Q: What is the target, and where does the binder sit?

A: The target is a histidine kinase from Burkholderiaceae, possibly just one domain of it. The site is a largely hydrophobic patch of helices and neighbouring loops, with some acidic residues. All structures and outcomes here are computational predictions, judged at the interface, rather than measurements.

Q: Here is the target sequence: MANLVVVDDEPLVTDFLKFLLQDLGHVVHAASNGADGLQTIQRIRPSLVVTDFMMPVSSGVDLARALSGDDDFRRIPIVLCSAAPHAIDPADRALFAAILQKPYPPYRLIELVTLHVERGGAGLRGQP

And here is the starting minibinder, 63 residues long: SGLDFVMNFFRENVKEIKDPAERARAQAFYERLKAREETDPAGVFEAVKEKTRILTAIRRRER

Computed backbone of the complex, before any changes:
């Protein structure tokens, strides 16, 4: 069980991802743009963030850059969902634990969430 | 649209089903929902959510 933040400007997308990830036993918090996402992440301190790339106001890359500049949040793994992952600046790709090309199979997202929650859970045993 | 994302997300799940008979049944399910998408978008959304949950649970048990 972990706290997750999902950022996407489409309410049906956040509802859908929340439904799937909560069925796995996680607590999911939704945000509708990068700025709202940043505030939510700072409050919740989630184990993992899933974000869309193209959002009004602040993109998923803008969100990741803001988090990377903050010692308190820069270690939170971020999964980026993009229709055009090859268009992402190579320097920005390092901000993400994974990049999923839309449309992606649900199992791929669930594998990534499970992997990074288990890595965070390893820290509960005193391992870095 | 948001429903388009969800339908495409499910279609990608169907592609990863290894058993051909199961994949064909899931594909037929997708096509029935797609045909209803404009007349019952809320019903389609709920149905695809539940089917995705079931397929995901099955795959986790196979691992």

How do they meet?

A: Through binder helices 1 and 3. In helix 1, F5, V6 and F9 cover a patch that includes target V13, F16, L20 and Y104, while E12 and N13 meet the target's P103 to P106 stretch. In helix 3, F45, K49 and T52 gather around target F16, and R53 pairs with target D23. This is the first baseline, meaning the best design so far, to which changes are applied.

Q: What does V6F do?

A: Predicted affinity decreases sharply. The valine in helix 1 rests against target F16, whereas the phenylalanine version has no reliably modelled binding position. There is probably too little room for another ring here. The baseline keeps V6.

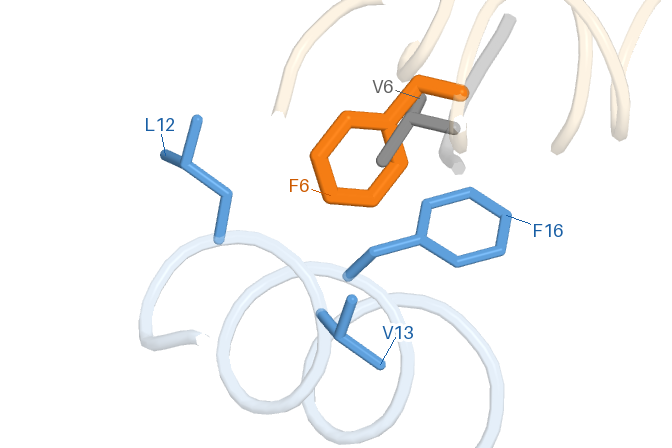
V6F with target L12, V13 and F16, showing the old side chain in gray, the new one in orange and target residues in blue. Each close-up shows one of several predicted models, with close polar atoms joined by dashes; the discussion ignores those that don't recur across predictions.

Q: And V6A, at the same position?

A: It is expected to help, and A6 joins the baseline. Alanine still touches target F16. Nearby, binder F9 gains contact with target P105, while binder F5 loses target K102. A smaller side chain that favors a helix may let helix 1 settle more comfortably over the target's ring.

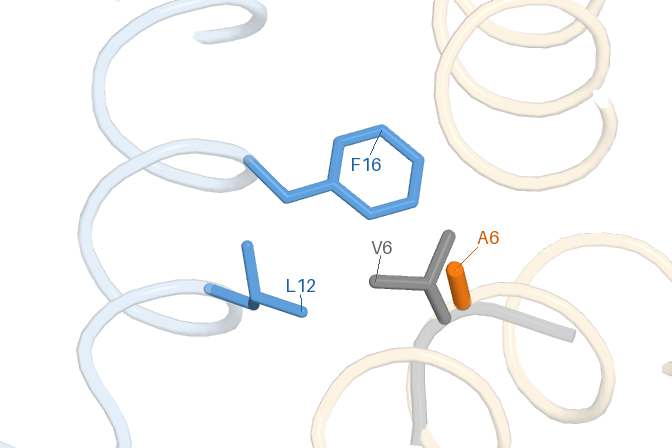
V6A with target L12 and F16.

Q: What about L3Y together with E16A?

A: The modelled interface deteriorates, so neither is kept. Both sit in helix 1. Position 3 only grazes target L12, as leucine or tyrosine. Binder E16 lies against target P105, while the alanine meets Y107 instead, and binder R60 picks up target I110. The cost cannot be assigned to either change alone.

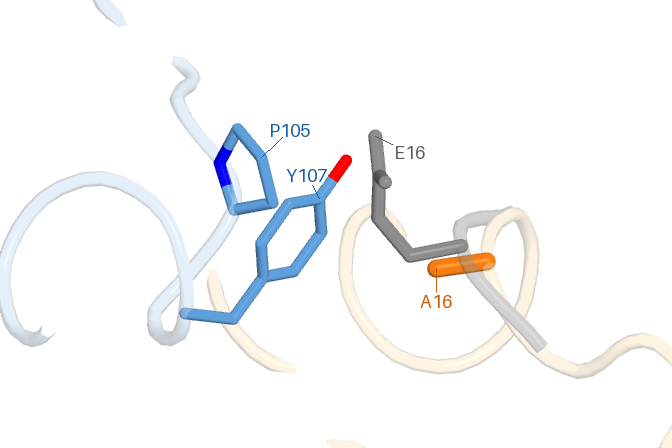
E16A with target P105 and Y107.

Q: How does a design with A6Q and F45Y fare?

A: The pair is predicted to be very damaging and is dropped. In the baseline, A6 touches target F16, and F45 in helix 3 touches target L12 and F16. Afterwards the binder cannot be placed with confidence. Both changes add bulk and polarity at a hydrophobic spot, so either could be responsible.

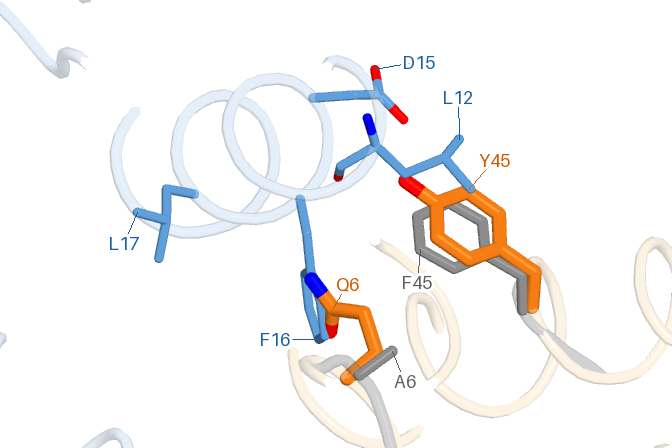
F45Y and A6Q laid onto the earlier design's pose, with target L12, D15, F16 and L17.

Q: What happens with R60L and R63Q?

A: Predicted affinity increases, and both enter the baseline. At position 60 in helix 3, arginine lies against target L24, whereas leucine meets Y107 and I110, plausible partners for a nonpolar side chain. In the terminal loop, R63 has no lasting contact, but Q63 leans on target Y107 and hydrogen bonds to it. This design alone does not separate their contributions.

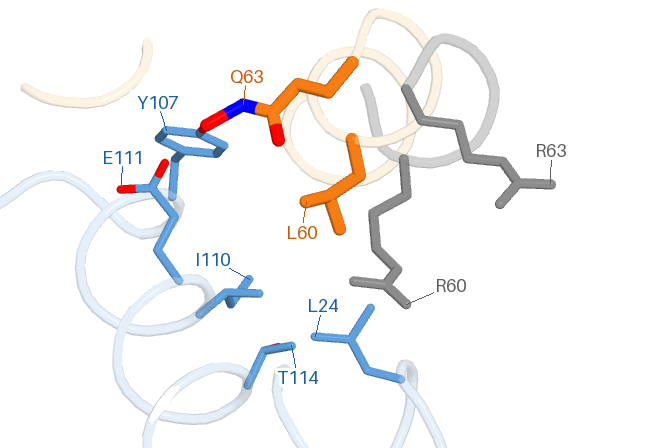
R60L and R63Q with target L24, Y107, I110, E111 and T114.

Q: What does R53A do?

A: It is expected to hurt, so R53 stays. This helix 3 arginine lies along target F19 and forms a salt bridge with D23. Alanine only brushes F19, L20 and D23. A new hydrogen bond from binder Q63 to target E111 apparently fails to offset the lost reach and charge.

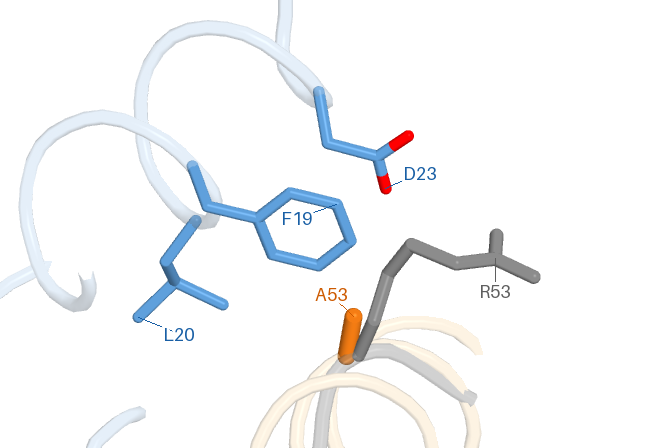
R53A with target F19, L20 and D23.

Q: And T52N combined with R59F?

A: The modelled interface deteriorates greatly, and the baseline stands. In helix 3, T52 touches target F16 and P106, but asparagine keeps only F16. Position 59 contacts target Y107 with either side chain. A polar amide may suit the hydrophobic surroundings of position 52 poorly, though R59F could also contribute.

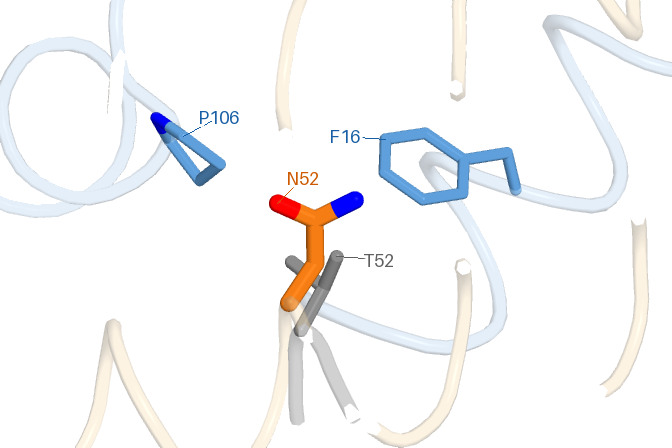
T52N with target F16 and P106.

Q: What about A6P?

A: Predicted affinity decreases steeply, so alanine remains. Proline still touches target F16, but binder F5 loses target Y104 and binder F9 loses target P105. Proline lacks the backbone hydrogen that a helix uses for hydrogen bonding, so it probably distorts helix 1 and shifts those rings.

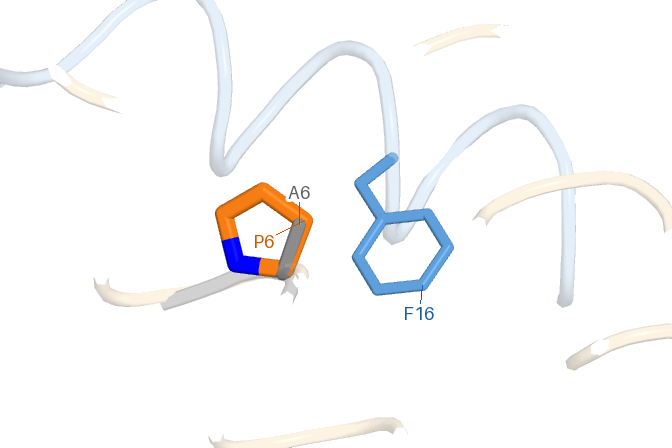
A6P with target F16.

Q: How does G2M turn out?

A: It is predicted to be highly damaging, and G2 is retained. Glycine, at the start of helix 1, skims target E10, L12 and V13. Methionine makes firmer contact with L12, yet binder F5 and F9 again lose target Y104 and P105, respectively. The added bulk may nudge the helix away from a better fit.

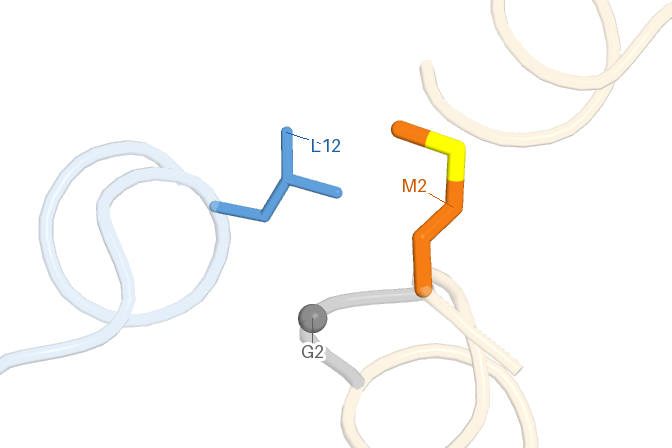
G2M with target L12, the old binder laid onto the new pose.

Q: What does R53M do?

A: This change is expected to hurt and is not kept. Methionine reaches target F19, L20 and D23, but cannot form arginine's salt bridge with D23. Since both a short and a long neutral side chain fall behind, the positive charge probably matters beside this acidic residue.

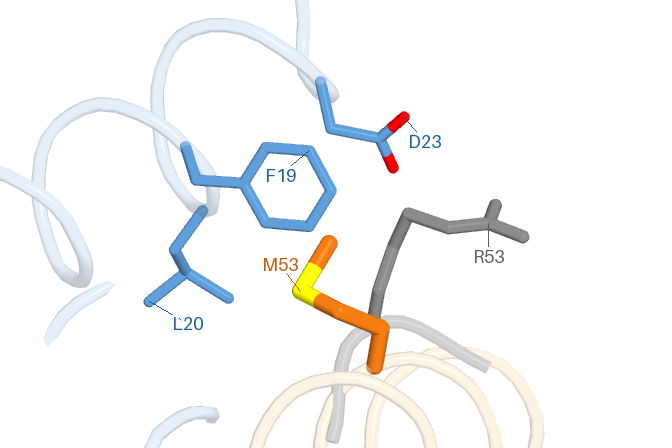
R53M with target F19, L20 and D23.

Q: What about N13L?

A: The modelled interface improves greatly, and L13 becomes part of the baseline. Both side chains touch target P106 from helix 1, but leucine probably suits that nonpolar ring better than an amide does. Binder E12 and E16 now also meet P106, and E16 hydrogen bonds to the backbone of target Y107. In exchange, binder F9 loses target L17 and P105, and binder E12 loses target P103.

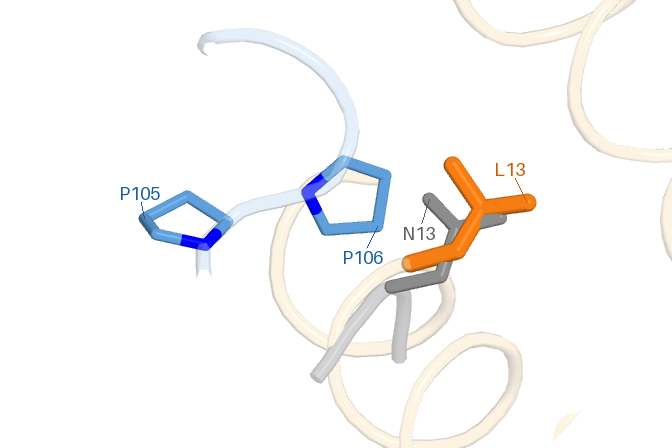
N13L with target P105 and P106.

Q: And E16S?

A: Predicted affinity decreases, so E16 stays. The glutamate lies against target P106 and Y107 and bonds to the Y107 backbone. Serine still touches Y107 but loses both P106 and the hydrogen bond, presumably because it is too short to span the gap.

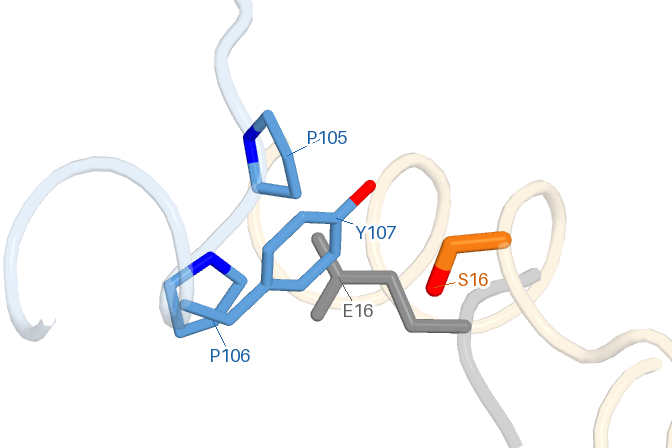
E16S with target P105, P106 and Y107.

Q: What happens with Q63R, which restores the starting residue?

A: It is predicted to be damaging, and Q63 is kept. In the current baseline this loop glutamine no longer holds a consistent contact with the target, and arginine makes none either. Binder E16 loses target P106 while binder L60 gains target L24, but the contacts offer no clear explanation.

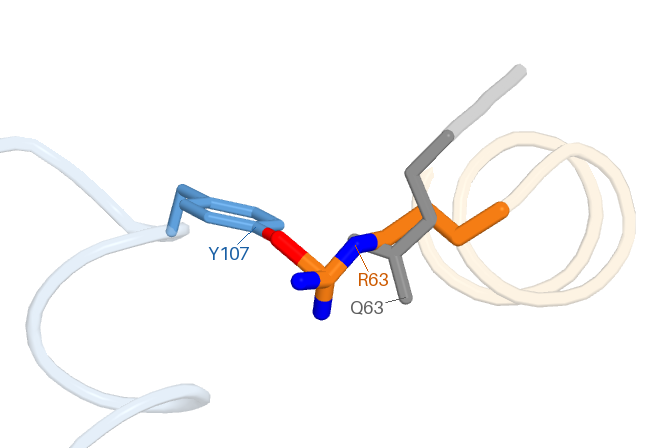
Q63R with target Y107.

Q: How about A6V and L60R together?

A: They are expected to hurt a great deal, and neither is adopted. Valine touches target F16, as alanine does. L60 now only skims target L24 and I110, while arginine rests on L24. Binder E12 and E16 both lose target P106, and the hydrogen bond to the target Y107 backbone disappears. Helix 1 may have shifted, though this pair alone cannot show which change is responsible.

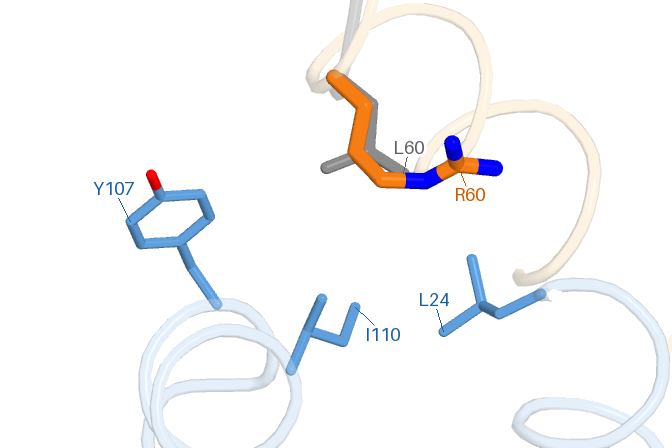
L60R with target L24, Y107 and I110.

Q: What does L13F do?

A: Predicted affinity decreases by a wide margin, so leucine stays. Phenylalanine still meets target P106, but binder E16 loses P106 and its bond to the target Y107 backbone. With both asparagine and phenylalanine trailing leucine, this position seems to need a hydrophobic side chain of moderate size.

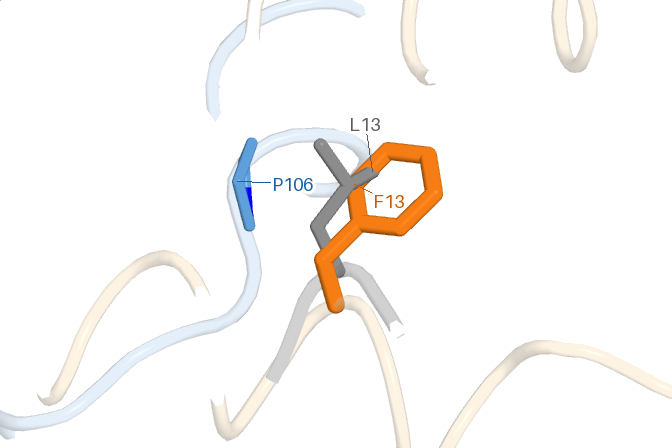
L13F with target P106.

Q: And L60R by itself?

A: The modelled interface deteriorates, and L60 remains. Arginine trades leucine's light contacts with target L24 and I110 for a firmer one with L24, so contact alone does not explain the loss. A charge may be less welcome beside these nonpolar residues. The loss is smaller than when A6V comes too, which suggests that valine adds a cost of its own.

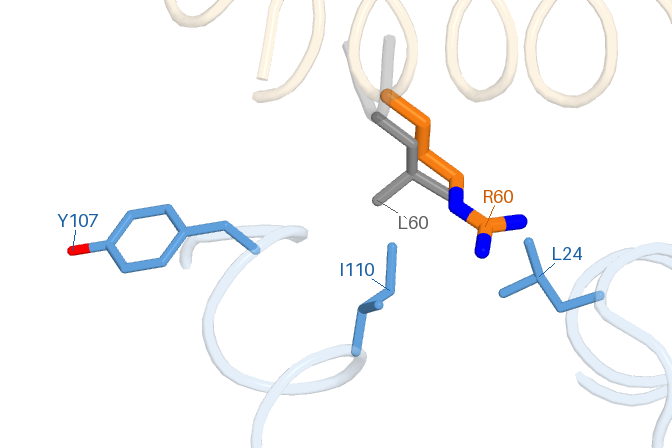
L60R with target L24, Y107 and I110.

Q: Which design is best overall?

A: The one carrying V6A, N13L, R60L and R63Q. Its interface is modelled with confidence and is predicted to be far better than that of the starting design.

Its sequence is: SGLDFAMNFFRELVKEIKDPAERARAQAFYERLKAREETDPAGVFEAVKEKTRILTAIRLREQ

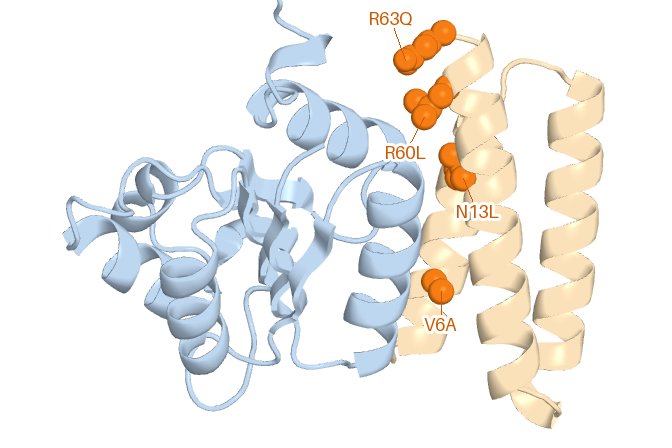
The whole final complex, with the target in pale blue, the binder in pale orange and side chains that differ from the start as orange spheres.

Q: So what does this target want from a binder?

A: The predictions favor a close hydrophobic fit around target F16, supplied by binder F5, A6 and F9 in helix 1 and by F45, T52 and the stem of K49 in helix 3. Position 6 does best with a small side chain that suits a helix. Beside target P106, they favor leucine at binder position 13, with a glutamate at 16 long enough to reach the target Y107 backbone.

Near the target's acidic residues they favor positive charge: binder K49 pairs with D15, and R53 stays against F19 and D23, although its salt bridge is absent from the final model. Leucine at binder position 60 and glutamine at 63 are preferred to arginine, for less clear reasons.

The predictions argue against bulk or proline at binder position 6, methionine at 2, phenylalanine at 13, a short side chain at 16 and a neutral one at 53.